# Changes to a minibinder against a PEGA domain-containing protein

The target was a PEGA domain-containing protein from Bdellovibrio bacteriovorus.

Target sequence: MVKIESNPSGANVFLDSKNIGATPLELASDKYADPFSKEYLDIRVEKAGHQSRSVLASTRVSQDFLISLDPYSTDYYEKMVLPNFQDGANKMTKEILTLQAMVMSKKYDQAEERLKKFIEIYPNIAAAYVLQANIESSKNNLDQAIKNLERASSIDPEDTVVKRMLESFRRSVPR

Starting binder sequence: MREKREERREKRRKEVEAIEKKLEIYYNRALRALSSITSPSVRRSLVRAIRNPFEKFRELLRALR

Modelled complex:
């Protein structure tokens, strides 16, 4: 039995690079038989905004760990994190506007290839799925267009434009 | 010795508050850049996409206080 606690609490615990839960966490050999077959568990603890720590825990004795995580410095946030927020917002905005212009110009093949990469990076932007639905509609793939509009509506349920598009497409599907 | 530790905590709070103010300036600047977008649905989608990371970053900064 290995007990892992952290300060701050609720830190993600990784065993052999796999996230196995959040502190406080108990590791028992009956649940983790393969890792416990080794002499030591390699445990890494992470919390957002804090430097990670690793410990080696014996599989042969019961152990309790209280892991204190040090926050990154304020200088790190000012020089590394803050500029990345601004740059990320700018890149996302520029790309979605480019995609919208491509779809409006009926460059559907180019738009679809580029939109696939955009969704991989930004999976929760409702407008991307609306653009994909327009592309699917251009191929007469109304079922797929509806699925994409449903995704957009689930991301932003209060967008009435998306709801109206969804109703319109559903009425167009043969029964 | 204890007074110096309290001075360090206060200095940290002021540093974090300064970073929060810069983040709010960048956030408002990003939102103002969206005002030229004529499609309300696209603008709404981008506002939400910028707001969510901003709120998460602000929470992280407040946890550092």
């Amino acid at each position: 039995m290995v007990k892992i606690e952290s300060n701050p609490s609720g830190a993600n615990v990784f065993l052999d690079s796999k996230n196995i839960g959040a502190t406080p966490l108990e590791l028992a050999s009956d649940k983790y038989a393969d890792p416990f077959s080794k002499e030591y568990l390699d445990i890494r603890v992470e919390k957002a905004g804090h430097q990670s720590r690793s410990v080696l825990a014996s599989t042969r004795v019961s152990q309790d760990f209280l892991i204190s995580l040090d926050p990154y410095s304020t200088d790190y946030y000012e020089k590394m994190v803050l500029p990345n927020f601004q740059d990320g917002a700018n890149k996302m905005t520029k790309e979605i506007l480019t995609l919208q212009a491509m779809v409006m110009s009926k460059k559907y093949d180019q738009a679809e290839e580029r939109l696939k990469k955009f969704i991989e990076i930004y999976p929760n932007i409702a407008a991307a799925y609306v653009l994909q639905a327009n592309i699917e509609s251009s191929k007469n793939n109304l079922d797929q267009a509806i699925k994409n509009l449903e995704r957009a509506s689930s991301i932003d349920p209060e967008d009435t434009v998306v709801k109206r598009m969804l109703e319109s497409f559903r009425r167009s599907v043969p029964r | 010795m204890r007074e110096k530790r309290e001075e360090r905590r206060e200095k940290r709070r002021k540093e974090v508050e300064a970073i929060e103010k810069k983040l709010e300036i960048y956030y408002n600047r990003a939102l103002r850049a969206l005002s030229s977008i004529t499609s309300p649905s696209v603008r709404r989608s981008l506002v939400r996409a910028i707001r969510n990371p901003f709120e998460k970053f602000r929470e992280l900064l407040r946890a550092l206080r």

All structures and binding outcomes described here were computed predictions, not measurements.

## Trial 1: p.Ser41Asp, p.Ser45Asn, p.Ala49Leu

With p.Ser41Asp, p.Ser45Asn and p.Ala49Leu in helix 2, predicted affinity fell far below that of the starting design, the initial reference. No reliable complex emerged. Binder Ser41 had hydrogen-bonded to target Asp159 and Ser45 to the backbone of target Ala126 and Ala127, while Ala49 had touched target Met92 and Ile125. Charge repulsion or crowding was plausible, but the effects could not be separated.

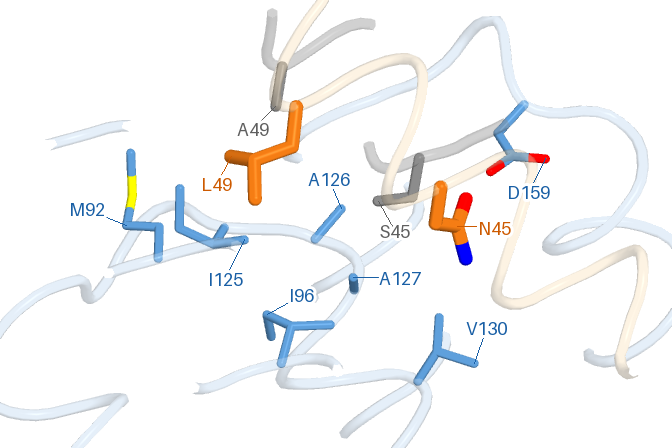
Changes p.Ser45Asn and p.Ala49Leu, with old side chains gray, new ones orange and target residues, including Met92, Ile125 and Ala127, blue. Here and below, any dashes link polar atoms that lie close in one sampled model; the description keeps to bonds found in a majority of the models.

## Trial 2: p.Ile19His, p.Leu23Phe, p.Ile50Asp

The variant carrying p.Ile19His, p.Leu23Phe and p.Ile50Asp ranked far lower, and its placement was uncertain. Binder Ile19 had rested against target Thr74 and Glu78, Leu23 against target Leu82 and Phe85, and Ile50 against target Ala89 and Met92. Burying a charge at position 50 may have been costly, though any of the changes could have contributed.

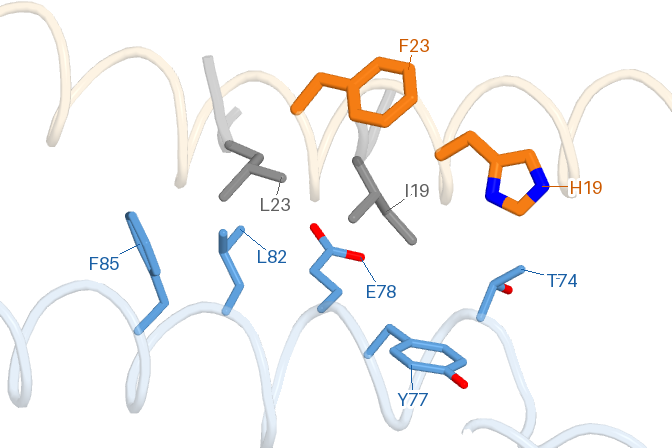
Changes p.Ile19His and p.Leu23Phe, overlaid on the reference pose near target Thr74, Glu78, Leu82 and Phe85.

## Trial 3: p.Leu23Val

On its own, p.Leu23Val in helix 1 was expected to reduce affinity greatly. No dependable binding mode remained. Valine is shorter than leucine and less suited to helices, so it perhaps could not maintain the contact with target Leu82 and Phe85.

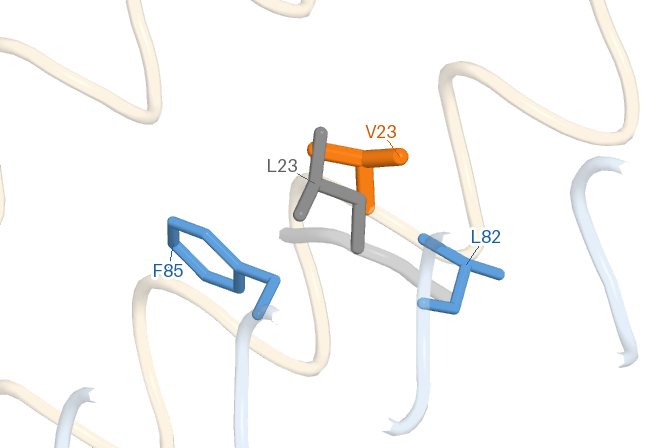
Change p.Leu23Val beside target Leu82 and Phe85.

## Trial 4: p.Ala49Val

Predicted affinity fell sharply with p.Ala49Val, and the binder could not be placed reliably. Alanine's methyl group had fitted against target Met92 and Ile125. Like the earlier leucine-containing variant, this suggested little spare room there.

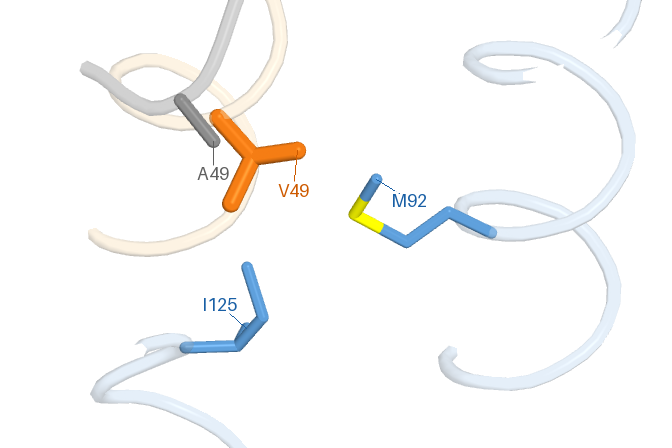
Change p.Ala49Val beside target Met92 and Ile125.

## Trial 5: p.Ile50Val

The p.Ile50Val variant ranked lower than the reference. Isoleucine had sat against target Ala89 and Met92, whereas valine only grazed target Phe85, Met92 and Thr93. Removing one carbon probably loosened the hydrophobic fit.

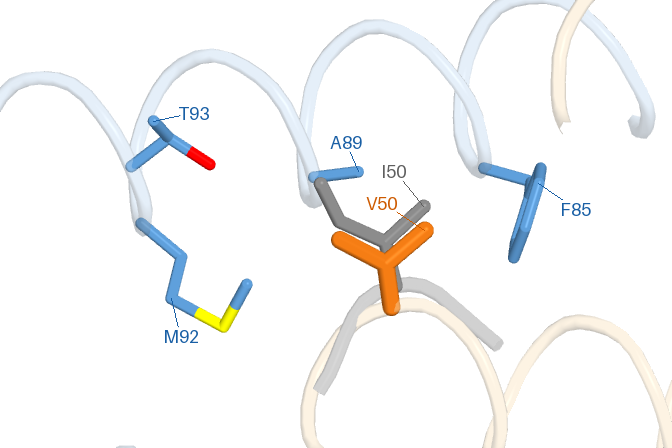
Change p.Ile50Val among target Phe85, Ala89, Met92 and Thr93.

## Trial 6: p.Val42Ile, p.Arg44Glu, p.Ile50Leu

Together, p.Val42Ile, p.Arg44Glu and p.Ile50Leu were expected to reduce affinity. Binder Ile42 engaged target Ala127 and Leu131, where valine had made little contact, and Leu50 still met target Ala89 and Met92. Glu44, however, lost arginine's salt bridges to target Asp156 and Glu158. Charge reversal beside this acidic loop was a likely cause, though it was not isolated.

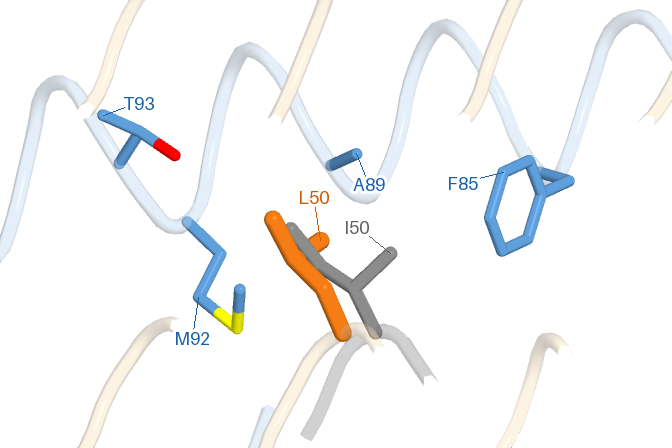
Change p.Ile50Leu near target Ala89 and Met92.

## Trial 7: p.Ile19Lys, p.Phe57Met, p.Leu60Tyr

Combining p.Ile19Lys, p.Phe57Met and p.Leu60Tyr made predicted affinity fall steeply, leaving no trustworthy complex. Binder Phe57 had covered target Tyr77, Val81, Leu82 and Phe85, with Ile19 against target Thr74 and Glu78 and Leu60 against target Ala48. Losing that broad aromatic contact may have mattered, but its share was unknown.

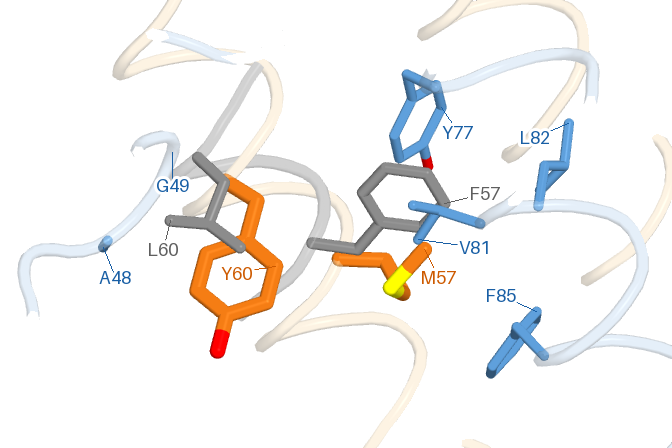
Changes p.Phe57Met and p.Leu60Tyr near target Ala48, Tyr77 and Phe85.

## Trial 8: p.Ala30Asn, p.Phe54Met, p.Leu60Lys

The design with p.Ala30Asn, p.Phe54Met and p.Leu60Lys ranked higher and became the reference. Binder Asn30 brushed target Ala89, Asn90 and Thr93, where alanine had made no lasting contact. Met54 preserved the contact with target Phe85, and Lys60 lay against target Tyr77 instead of Ala48.

Elsewhere, binder Val42 settled against target Ala127 and Val130, while Arg44 lost its salt bridge to target Glu158. The added contacts may have outweighed the losses, but no single change could be credited.

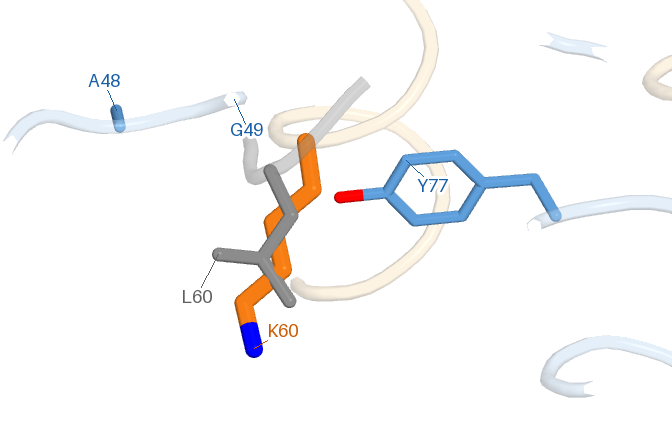
Change p.Leu60Lys with target Ala48, Gly49 and Tyr77.

## Trial 9: p.Arg44Glu, p.Pro53Ala, p.Lys60Met

A large fall in predicted affinity followed p.Arg44Glu, p.Pro53Ala and p.Lys60Met, and the binding arrangement became unclear. Binder Arg44 had paired with target Asp156, while Pro53 and Lys60 had touched target Phe85 and Tyr77, respectively. Repulsion from the acidic loop was again plausible, but confounded by the other changes.

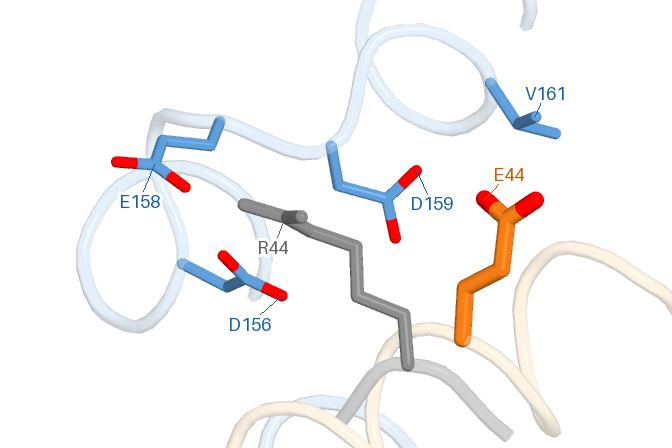
Change p.Arg44Glu beside target Asp156, Glu158 and Asp159.

## Trial 10: p.Val42Leu

With p.Val42Leu, the design ranked far lower. Valine, early in helix 2, had nestled against target Ala127, Val130 and Leu131, but leucine met target Gln100 instead. Binder Leu34 also lost contact with target Thr93. The longer side chain apparently did not fit valine's site.

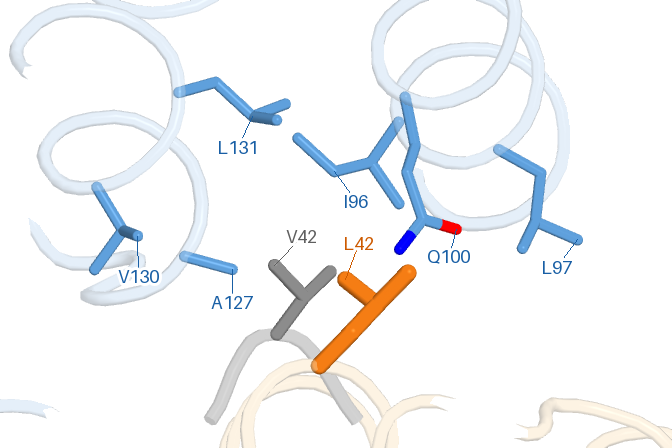
Change p.Val42Leu among target Gln100, Ala127, Val130 and Leu131.

## Trial 11: p.Ser45Leu

The change p.Ser45Leu was expected to reduce affinity. Leucine reached additional target residues, Val130, Asp156 and Asp159, but gave up serine's hydrogen bonds to the backbone of target Ala126 and Ala127. Binder Ser41 also lost its bond to target Asp159. New hydrogen bonds from binder Thr38 and Ser39 to target Gln100 seemingly did not compensate.

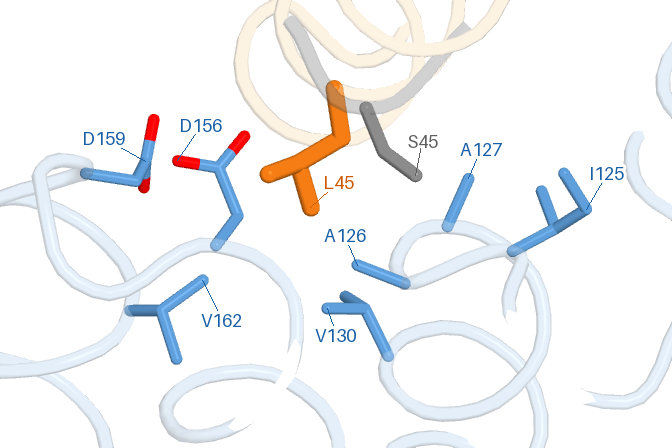
Change p.Ser45Leu near target Ala126, Ala127, Val130 and Asp159.

## Trial 12: p.Tyr26Gln

Predicted affinity rose greatly with p.Tyr26Gln, which was carried into the reference. Tyrosine, in helix 1, had leaned on target Gln86. Glutamine kept that contact, reached target Phe85 and hydrogen-bonded to target Asn90, as binder Asn30 now did too. The slimmer amide probably suited this polar edge of the target helix better than a bulky ring.

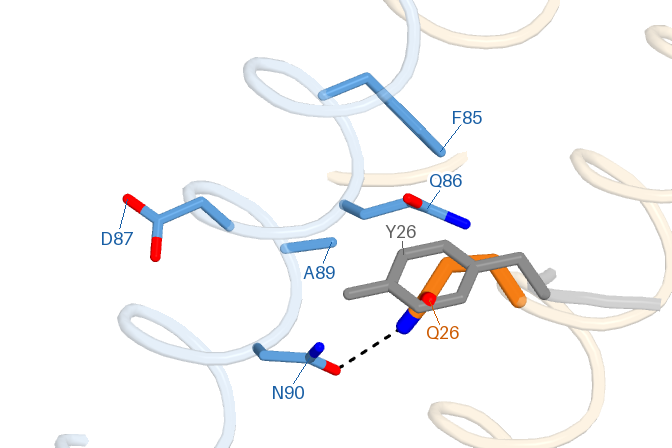
Change p.Tyr26Gln beside target Phe85, Gln86 and Asn90.

## Trial 13: p.Val42Leu

Applied to the updated reference, p.Val42Leu again ranked far lower. Valine's fit against target Ala127, Val130 and Leu131 gave way to glancing contacts with target Ile96, Leu97, Gln100 and Ala127. Binder Asn30 lost its hydrogen bonds to target Asn90 and Thr93, suggesting that the mismatch also disturbed helix 1.

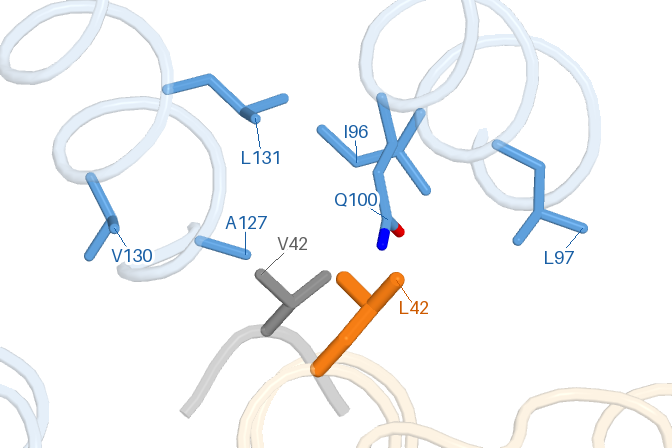
Change p.Val42Leu with target Ile96, Leu97, Gln100 and Ala127.

## Trial 14: p.Phe57Tyr

Introducing p.Phe57Tyr was expected to reduce affinity substantially. The ring still met target Tyr77, Val81 and Phe85 but lost Leu82, and binder Lys60 moved from target Tyr77 to Tyr72. The added hydroxyl may have displaced the ring within this largely nonpolar site.

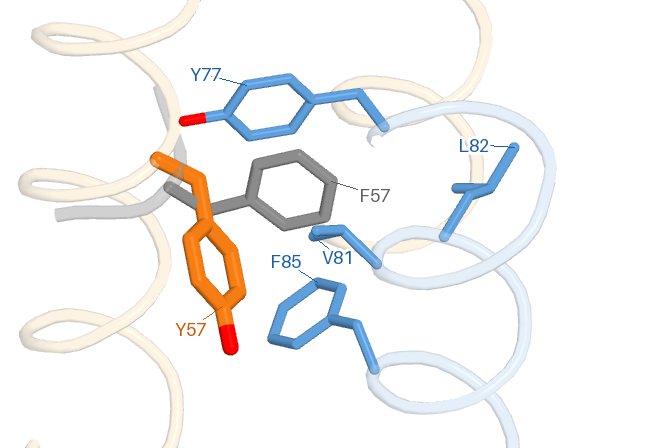
Change p.Phe57Tyr among target Tyr77, Val81, Leu82 and Phe85.

## Trial 15: p.Phe57Trp

Predicted affinity fell heavily with p.Phe57Trp. There was no credible complex from which to read new contacts. The indole was possibly too large for the space phenylalanine had filled among target Tyr77, Val81, Leu82 and Phe85.

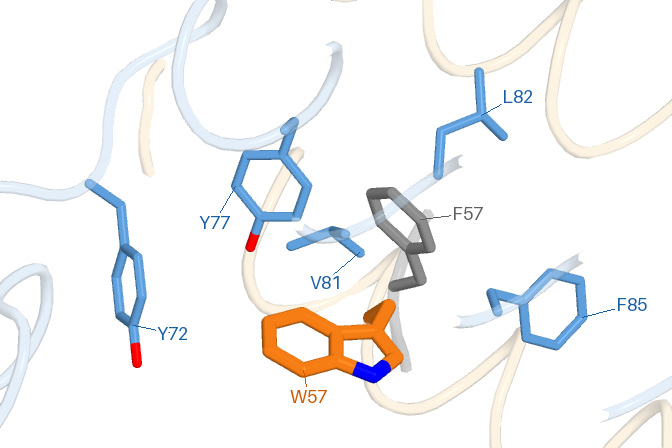
Change p.Phe57Trp near target Tyr72, Tyr77 and Phe85.

## Trial 16: p.Lys22Tyr, p.Leu46Phe, p.Phe57Ala

The combination of p.Lys22Tyr, p.Leu46Phe and p.Phe57Ala ranked far lower, without a well-defined placement. It removed the binder lysine that had paired with target Glu78, enlarged the residue facing target Met92 and Ile96, and deleted the ring at position 57. Any of these could have hurt.

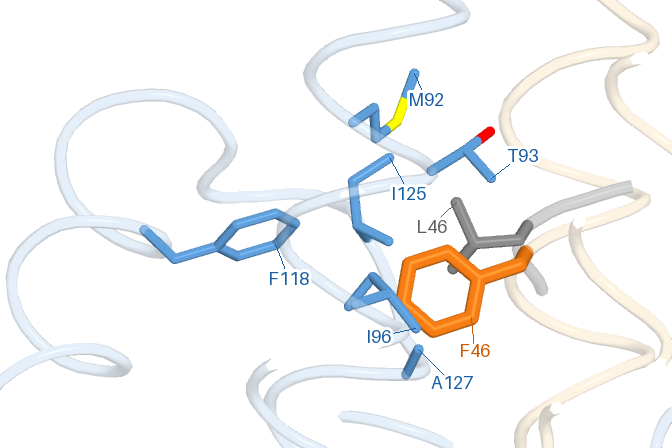
Change p.Leu46Phe, overlaid on the reference pose near target Met92, Ile96 and Ala127.

## Trial 17: p.Leu46Met

The change p.Leu46Met was expected to enhance affinity and was kept. Methionine, in helix 2, retained leucine's contacts with target Met92 and Ile96 and added target Ala127. Its flexible, unbranched chain probably spanned the gap between the target helices more easily.

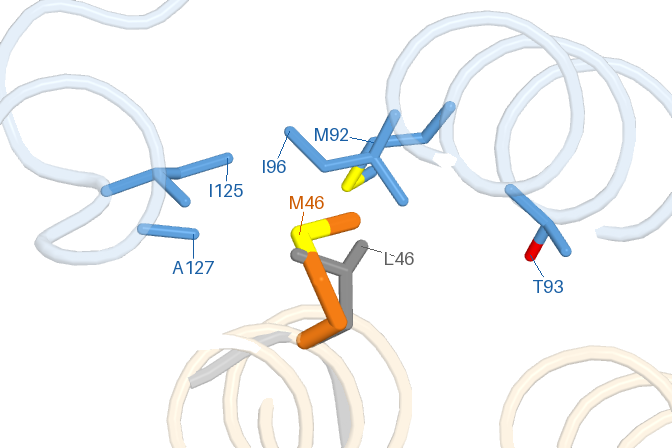
Change p.Leu46Met among target Met92, Ile96 and Ala127.

## The resulting design and the target's preferences

The best design carried p.Tyr26Gln, p.Ala30Asn, p.Leu46Met, p.Phe54Met and p.Leu60Lys. It ranked far higher than the start, and its interface was predicted with confidence.

Final binder sequence: MREKREERREKRRKEVEAIEKKLEIQYNRNLRALSSITSPSVRRSMVRAIRNPMEKFREKLRALR

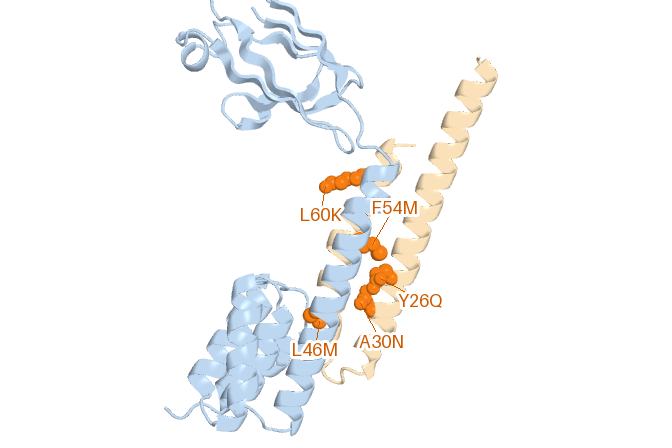
The final complex, with the target pale blue, the binder pale orange and side chains differing from the start as orange spheres.

The predictions favored closely fitted hydrophobic side chains along the target's helices: binder Leu23 and Phe57 around target Leu82 and Phe85, Ile50 by target Ala89, and flexible Met46 across target Met92, Ile96 and Ala127. Compact residues were preferred opposite target Ile125 to Leu131, namely binder Val42, Ala49 and the backbone-bonding Ser45.

Among polar contacts, they favored binder Gln26 bonding to target Asn90, accompanied by Asn30. Binder Arg44 appeared to suit the acidic loop around target Asp156, although the evidence for it, as for Asn30, Met54 and Lys60, came from combined changes.

The predictions argued against shortening binder positions 23 or 50, enlarging 49, placing leucine at 42 or 45, and replacing Phe57 even with another aromatic residue. More tentatively, they disfavored acidic side chains facing the target's acidic loop.